The target is a DUF5606 domain-containing protein from Bacteroidales.

Target sequence: MLKTILSVSGKPGLFRLVSNAKNMVIVESLTDKRRLPIYARDKVVSLGDIAMYTDEGEVPLSEVLTKIQVKENGAQASVATNSKPDVLKKYFAEILPTYDRDRVYDTDIKKLISWYNLLSAAGIAFASEEEAATPEVNEEAPVAEVAAKEEEAPQEEKPKRKPRAKKEDK

Starting nanobody, numbered sequentially rather than by an antibody scheme: EVKLVESGGGLVQPGGSLRLSCAASGFRGGATEMGWYRQTPGKQRDLVADINIFGLMNYGDSVKGRFTISRDNTKNTVYLQMNSLKPEDTAVYYCAAARGLDLDYYYWGQGTQVTVSS

Computed backbone of the complex, before any changes:
Amino acid sequence: MLKTILSVSGKPGLFRLVSNAKNMVIVESLTDKRRLPIYARDKVVSLGDIAMYTDEGEVPLSEVLTKIQVKENGAQASVATNSKPDVLKKYFAEILPTYDRDRVYDTDIKKLISWYNLLSAAGIAFASEEEAATPEVNEEAPVAEVAAKEEEAPQEEKPKRKPRAKKEDK
Amino acid sequence: EVKLVESGGGLVQPGGSLRLSCAASGFRGGATEMGWYRQTPGKQRDLVADINIFGLMNYGDSVKGRFTISRDNTKNTVYLQMNSLKPEDTAVYYCAAARGLDLDYYYWGQGTQVTVSS
Repeated sequence: MLKTILSVSGKPGLFRLVSNAKNMVIVESLTDKRRLPIYARDKVVSLGDIAMYTDEGEVPLSEVLTKIQVKENGAQASVATNSKPDVLKKYFAEILPTYDRDRVYDTDIKKLISWYNLLSAAGIAFASEEEAATPEVNEEAPVAEVAAKEEEAPQEEKPKRKPRAKKEDK
Repeated sequence: EVKLVESGGGLVQPGGSLRLSCAASGFRGGATEMGWYRQTPGKQRDLVADINIFGLMNYGDSVKGRFTISRDNTKNTVYLQMNSLKPEDTAVYYCAAARGLDLDYYYWGQGTQVTVSS
């Protein structure tokens, strides 16, 4: 179930949500099972909340991953994540022919393939049947460690990238 | 298409309050992170506040305790309650939202002017 699977910017791999606390969450790496805290400064996305743009609307990430799984017959992706951009685009065009070439970047495709491989290796199902996203998150009793929290003071680095504006020329 | 629509800016006296709103559309399931940044002429945009998918809130040092970010997921809208405003808070305030696989990218609104002047 992808709703509990997280990507954290700047941290490789994927994580499972373990518990929530007042000013942090604890996650566990799917690769090495190590746990680490995630703070307000960290950029995080749930894979269950991701959709891919197409000319005909948005397609949930779970559906895209399922299409890859069908194409690869459940095996690791046949394209290497370090392939040239043209190879990645051609591969993804076979998966989702209507994908929006203006909104889906090469790096998105590379990341998607990497995620498919990692999730498949971890035995995580892509099922499109949306369970309510009520994993054990709140029941793990977030340790109320109101111990001094040094807020990570996000200086001028927090919005590192310039705005990724689609062409708003009009 | 992704659109961010800001409202609530204006002129206010020192010590006053304003509430900014930013409605986001064009996201399936909502934006993964939303926030407010501000910019004065000749300077880069500075973080004012943001809120991630867990509801964890991050504030710039100069606004902690005075500004409060909140989010209404049912409307895909983020709010900034600005209290105890100071002349140094004068700036153009931009709404920002992140979505997709690359969380370092943001979509931006056109900005709303906030002026704090006695």

All structures and binding effects described here are computed predictions, not measurements.

## Asn52Ile and Leu56Val

The first mutant carries Asn52Ile and Leu56Val in the binder's CDR2 and comes out behind the starting design in the prediction. Neither molecule is placed reliably on the target, so contacts cannot explain the difference. The starting design remains the baseline, the best design so far.

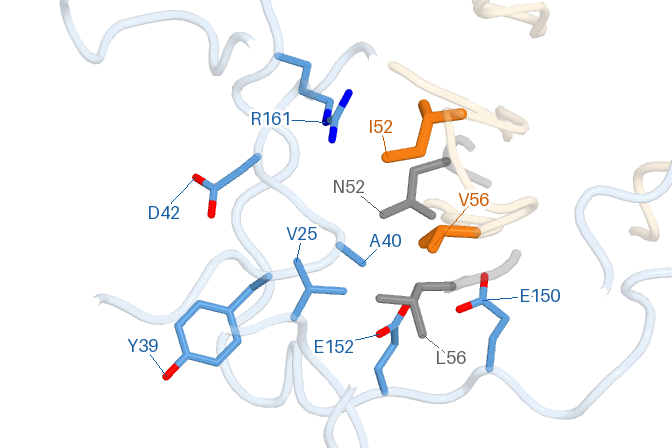
Asn52Ile and Leu56Val with target Val25, Tyr39, Ala40 and Asp42, showing old side chains in gray, new ones in orange and target residues in blue. Each close-up shows one of several predicted models, with close polar atoms joined by dashes; some don't hold up in repeat predictions, and the text doesn't count them.

## Glu33Asn

The CDR1 swap Glu33Asn is far superior by the score and is carried forward. A defined pose now appears, with Asn33 resting against target Lys43 and hydrogen bonding to the backbone of target Val44. A short, neutral amide probably suits this strand better than a longer carboxylate, which cannot donate a hydrogen bond and is costly to bury.

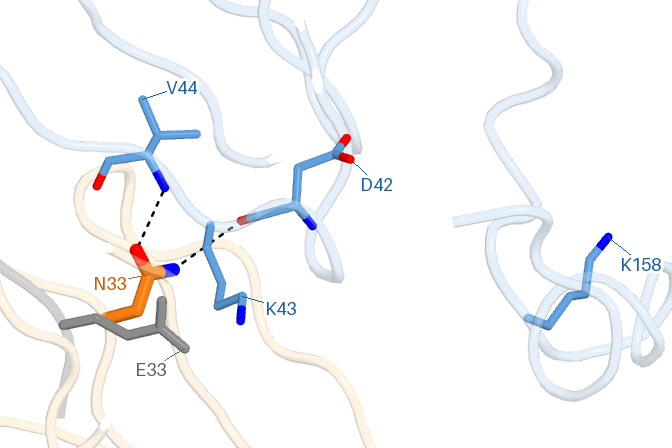
Glu33Asn with target Asp42, Lys43 and Val44.

## Gly29Arg and Phe54Val

With Gly29Arg in CDR1 and Phe54Val in CDR2, the mutant comes out far behind in the prediction. In the baseline, Gly29 only grazes target Asp49, whereas Phe54 covers a hydrophobic patch of target Leu6, Leu17, Val25 and Val44. The mutant has no dependable pose. Valine may be too small for this patch, although the arginine could also contribute.

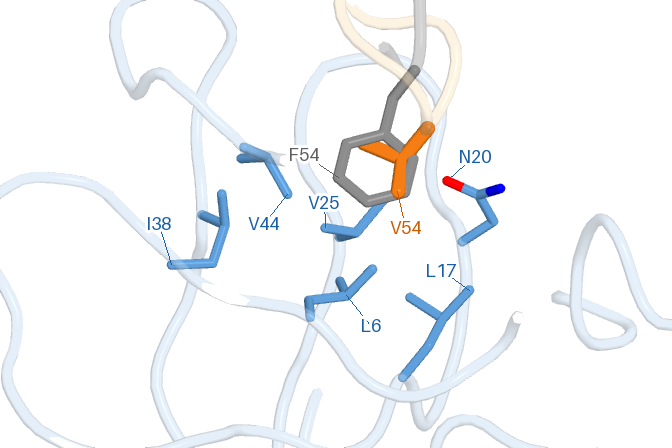
Phe54Val with target Leu6, Leu17, Val25 and Val44.

## Arg99Leu and Leu103Glu

The CDR3 pair Arg99Leu and Leu103Glu is far inferior by the score. Baseline Arg99 lies against target Tyr105 and forms a salt bridge with target Asp108, while Leu103 nestles among target Val8, Ser9, Lys43, Val44 and Val45. The swaps remove a paired charge and put another into largely nonpolar surroundings, and either may explain why the placement becomes uncertain.

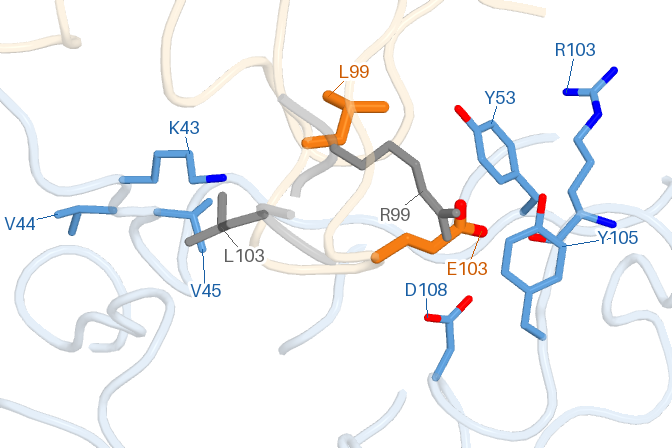
Arg99Leu and Leu103Glu laid onto the baseline pose, with target Lys43, Val44, Val45, Tyr105 and Asp108.

## Phe54Leu

On its own, Phe54Leu leaves the design far behind in the prediction. The CDR2 ring that meets target Leu6, Leu17, Val25 and Val44 is gone, and no reliable pose remains. Since leucine is also hydrophobic, the patch appears to need the reach or flat shape of phenylalanine as well.

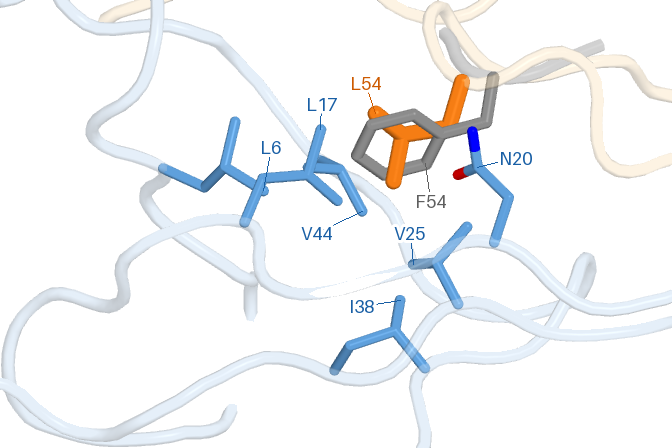
Phe54Leu with target Leu6, Leu17, Val25 and Val44.

## Ala31Ser and Gly100Lys

Ala31Ser in CDR1, combined with Gly100Lys in CDR3, comes out far ahead in the prediction, and both swaps enter the baseline. Binder residue 31 only brushes target Asp49, before and after. Where Gly100 scarcely reaches target Val45 and Ile50, Lys100 lies across them and hydrogen bonds to the Asp49 backbone. The pose shifts, and binder Leu103 leaves target Val8. Lysine's nonpolar stem and polar tip make it the likelier source of the gain, though the swaps are not tested apart.

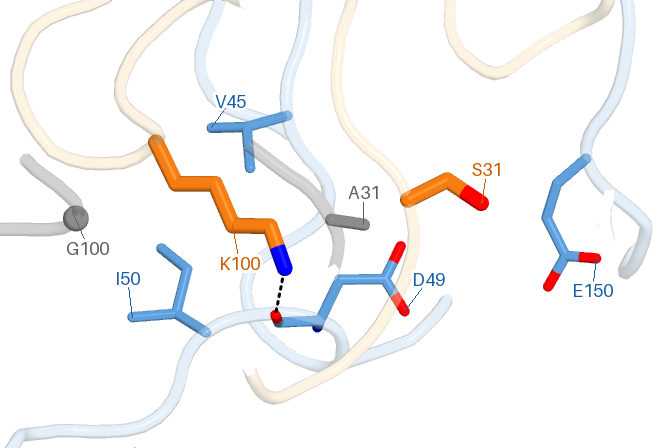
Ala31Ser and Gly100Lys with target Val45, Asp49 and Ile50.

## Gly30Lys and Leu101Lys

Introducing Gly30Lys in CDR1 and Leu101Lys in CDR3 gives a far inferior mutant by the score. Baseline Gly30 shares a main-chain hydrogen bond with target Asp49. Leu101 sits against target Ile50, Met52, Asp108 and Trp115, its backbone bonded to target Lys111. The mutant cannot be positioned with confidence, perhaps because this mostly hydrophobic site disfavors a charge, or because binder position 30 has little room.

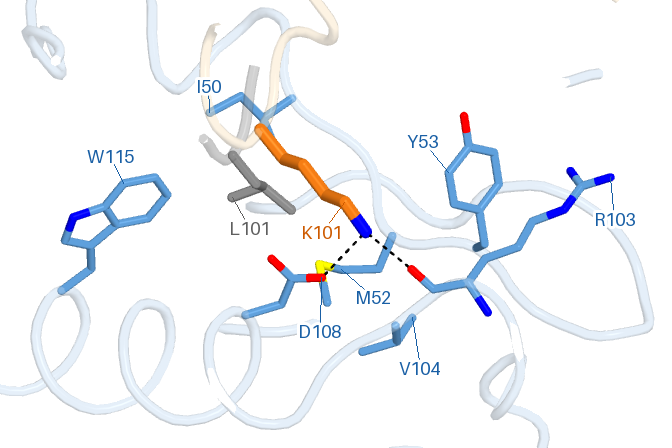
Leu101Lys with target Ile50, Met52, Asp108 and Trp115.

## Ile53Gln and Leu56Tyr

The CDR2 mutant with Ile53Gln and Leu56Tyr falls far behind in the prediction. Before the swaps, Ile53 lies along target Val44, Val45 and Ser46, and Leu56 meets target Asn23, Met24, Tyr39 and Ala40. Afterwards the pose is unresolved. Glutamine may be too polar for the valines, or tyrosine too bulky for leucine's place.

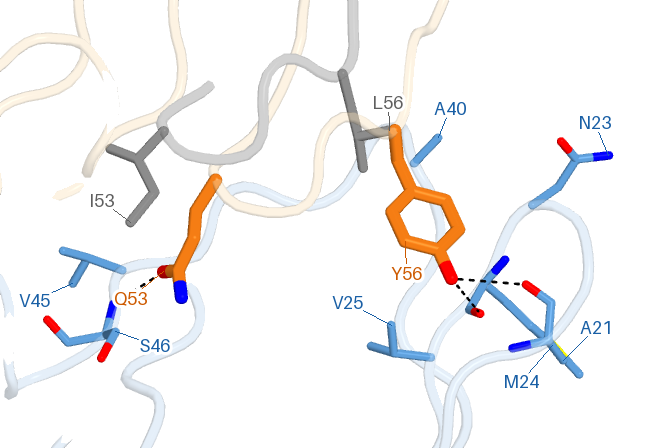
Ile53Gln and Leu56Tyr with target Asn23, Met24, Ala40, Val45 and Ser46.

## Gly29Asp and Leu56Val

Pairing Gly29Asp in CDR1 with Leu56Val in CDR2 is inferior by the score. Gly29 skims target Asp49, Ala51 and Glu58, but Asp29 skims only Asp49. Of the leucine's partners, Val56 keeps only target Ala40. As the pose shifts, binder Arg28 trades its salt bridge with target Glu58 for contact with target Ala51 and Pro60, and binder Gly30 loses its hydrogen bond. Valine's shorter reach is a plausible cause, as is an acid placed near target acids.

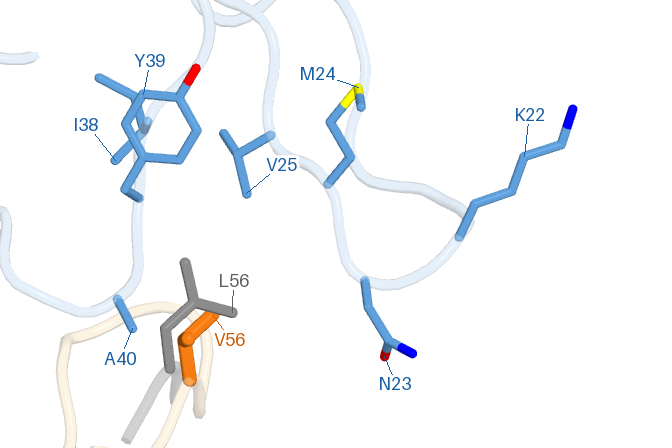
Leu56Val with target Asn23, Met24, Tyr39 and Ala40.

## Ile51Leu and Ile53Pro

Ile51Leu and Ile53Pro, both in CDR2, come out about level with the baseline in the prediction and are not kept. Binder residue 51 has no lasting target contact in either form. Pro53 retains target Val44 but releases Val45 and Ser46. In the shifted pose, the binder's Arg28 salt bridge and Gly30 hydrogen bond disappear, while its Ser31 and Asn52 settle against target Asp49 and Val44, respectively. These gains may offset the losses.

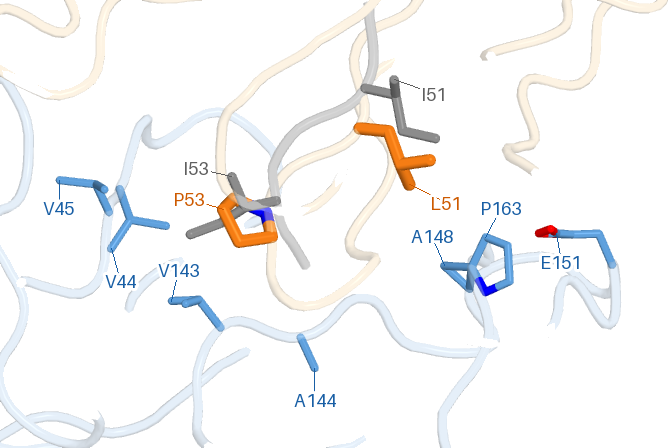
Ile51Leu and Ile53Pro with target Val44 and Val45.

## Asn52Tyr and Phe54Trp

The CDR2 swaps Asn52Tyr and Phe54Trp together are far inferior by the score. Baseline Asn52 lightly touches target Tyr39, Ala40 and Asp42, and Phe54 occupies its hydrophobic patch. The mutant finds no convincing pose, which suggests that one or both larger side chains crowd the loop.

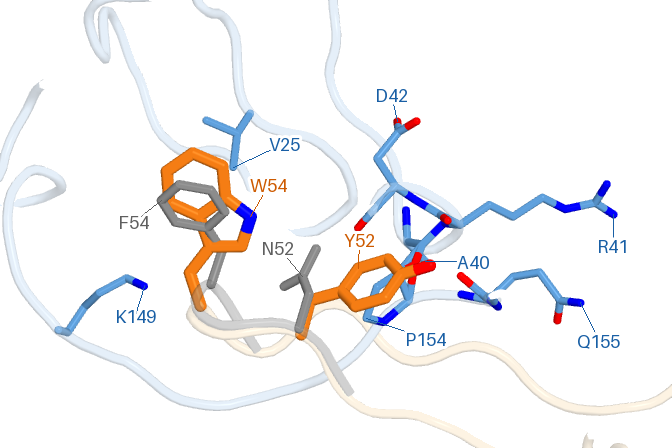
Asn52Tyr and Phe54Trp laid onto the baseline pose, with target Val25, Ala40, Arg41 and Asp42.

## Ile51Asn and Arg99Phe

With Ile51Asn in CDR2 and Arg99Phe in CDR3, the design comes out far behind in the prediction. Arg99 engages target Tyr105, Asp108 and the Arg103 backbone, whereas Phe99, in a different pose, merely brushes target Asp49, Ile50 and Ala51. Losing arginine's polar bonds is a likely cost. Binder residue 51 still has no steady target contact, but making it polar could unsettle the nanobody's own packing.

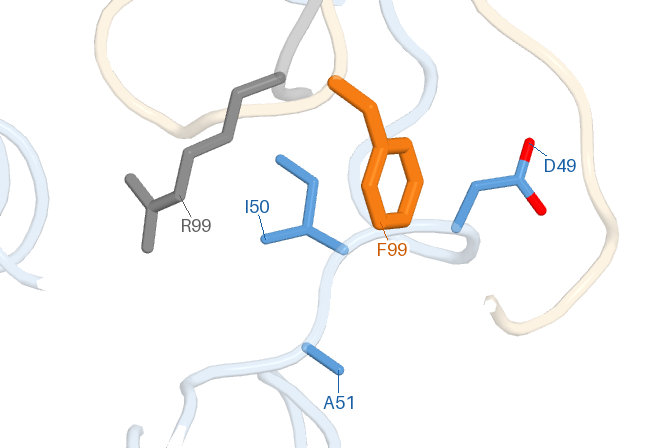
Arg99Phe with target Asp49, Ile50 and Ala51, the old binder laid onto the new pose.

## Leu101Met

The single CDR3 swap Leu101Met is roughly equal by the score, and the baseline keeps leucine. In a shifted pose, Met101 preserves the contacts with target Ile50, Asp108 and Trp115 and the backbone hydrogen bond to target Lys111. It also leans on Lys111 while leaving target Met52. The site seems to accept either of these similarly sized hydrophobic residues.

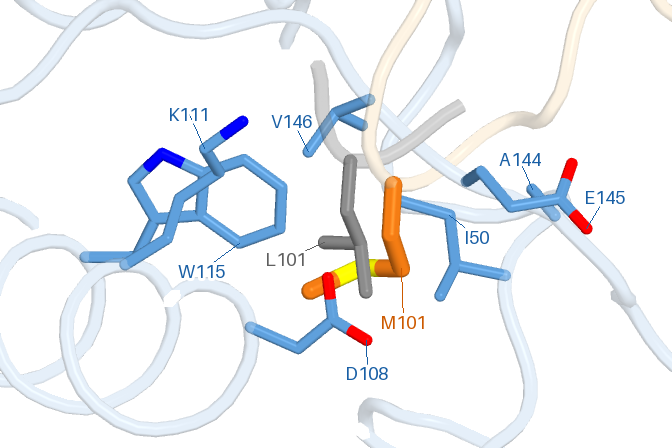
Leu101Met with target Ile50, Asp108, Lys111 and Trp115.

## Asn52Tyr and Phe54Tyr

Asn52Tyr combined with Phe54Tyr ends up far behind in the prediction. The binder adopts another pose, in which Tyr52 meets target Lys43 in place of asparagine's light contacts with the preceding loop. Tyr54 keeps target Leu17 and Val25 but loses Leu6 and Val44. A hydroxyl may suit that patch poorly, although added bulk at binder position 52 could equally be responsible.

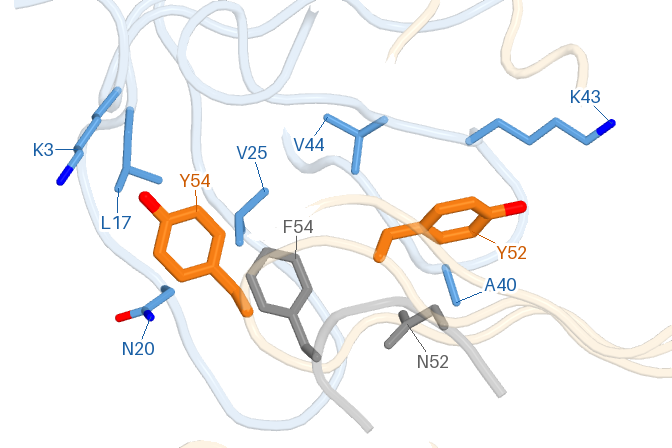
Asn52Tyr and Phe54Tyr with target Leu17, Val25, Lys43 and Val44.

## Arg28Ala and Ser31Thr

The CDR1 pair Arg28Ala and Ser31Thr is superior by the score and forms the new baseline. Ala28 gives up arginine's salt bridge with target Glu58, yet stays against target Tyr53 and Glu58 and also reaches Ala51. With the pose shifted, the backbones of binder Ala28 and Gly29 hydrogen bond to target Tyr53 and Glu58, respectively. Thr31, like serine, only grazes target Asp49. The smaller alanine may let the main chain approach more closely, though a contribution from threonine cannot be excluded.

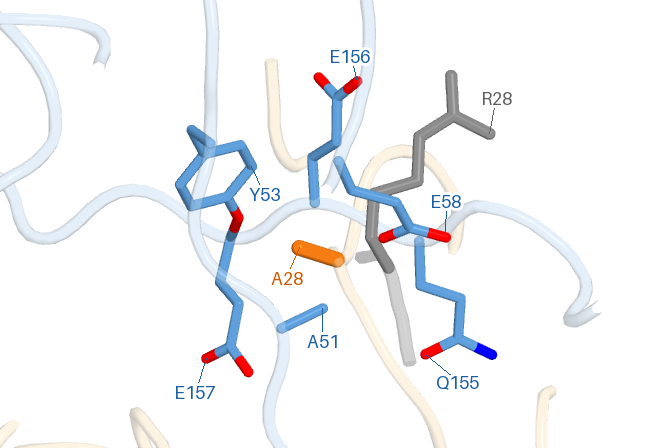
Arg28Ala with target Ala51, Tyr53 and Glu58.

## Arg99Ile and Tyr105Asp

In CDR3, Arg99Ile and Tyr105Asp put the mutant far behind in the prediction. Ile99 holds neither of arginine's partners, target Tyr105 and Asp108. The binder's own Tyr105 rests on target Pro159, but its replacement makes only a glancing contact with target Tyr105. The pose shifts, and the backbone hydrogen bonds of binder Ala28 and Gly29 vanish, along with Ala28's contact with target Tyr53. The missing salt bridge is again a plausible factor.

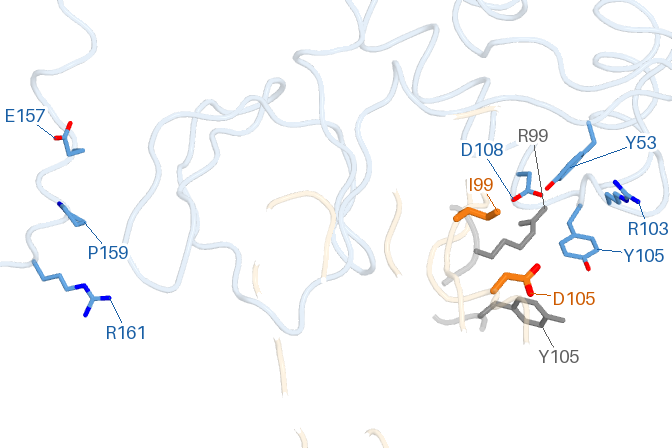
Arg99Ile and Tyr105Asp with target Tyr105, Asp108 and Pro159.

## Gly30Ser and Lys100Ile

The mutant bearing Gly30Ser in CDR1 and Lys100Ile in CDR3 is far inferior by the score. The pose shifts, and Ser30 loses steady contact with the target. Ile100 still covers target Val45 and Ile50, but neither position now hydrogen bonds to the backbone of target Asp49. Nonpolar packing alone therefore seems insufficient here, though the cost cannot be divided between the swaps.

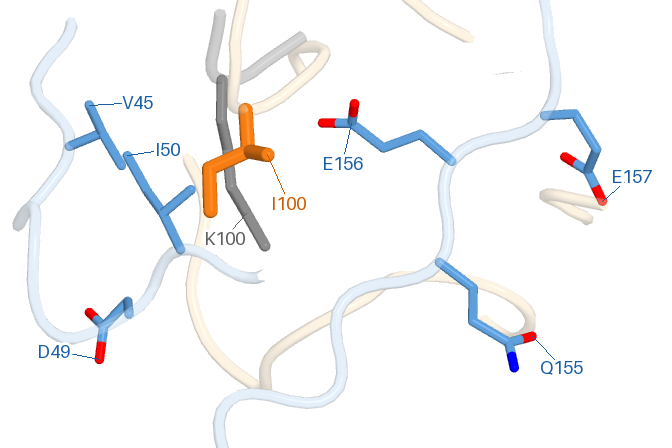
Lys100Ile with target Val45, Asp49 and Ile50.

## What the target favors

The best design overall carries Arg28Ala, Ala31Thr, Glu33Asn and Gly100Lys relative to the start. It comes out far ahead of the start in the prediction, with a confidently modelled interface.

Final sequence: EVKLVESGGGLVQPGGSLRLSCAASGFAGGTTNMGWYRQTPGKQRDLVADINIFGLMNYGDSVKGRFTISRDNTKNTVYLQMNSLKPEDTAVYYCAAARKLDLDYYYWGQGTQVTVSS

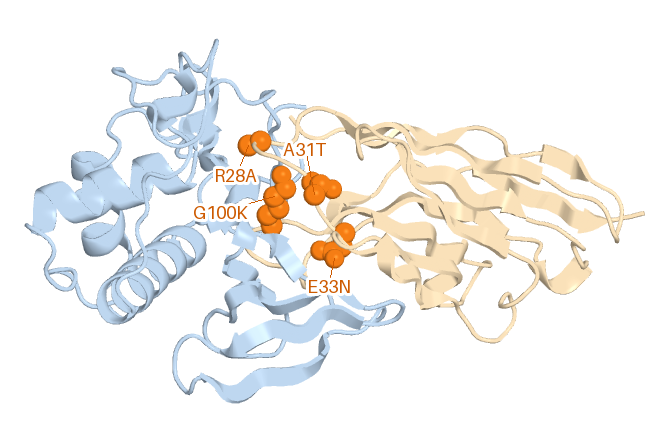
The final complex, with the target pale blue, the binder pale orange and side chains that differ from the start as orange spheres.

The predictions favor a binder that combines fitted hydrophobic side chains with hydrogen bonds to the target's backbone. Single swaps give the clearest evidence: asparagine rather than glutamate at binder position 33, beside target Lys43 and Val44; phenylalanine at 54, on the patch around target Leu17; and leucine or methionine at 101, against target Ile50 and Trp115.

Paired swaps suggest the rest. They favor binder Arg99 opposite target Asp108, Lys100 reaching the backbone of target Asp49, and leucines at binder positions 56 and 103. Small residues at binder positions 28 to 30 appear to let the CDR1 main chain bond to the target. Binder position 53 carries isoleucine, with proline tolerated alongside Ile51Leu.

The predictions disfavor mutants that resize the binder's Phe54, charge its positions 101 or 103, or make Arg99 or Lys100 hydrophobic. Those with tyrosine at 52 or 56, or valine at 56, also fall behind. Apart from Phe54Leu, each of these cautions rests on swaps made in pairs.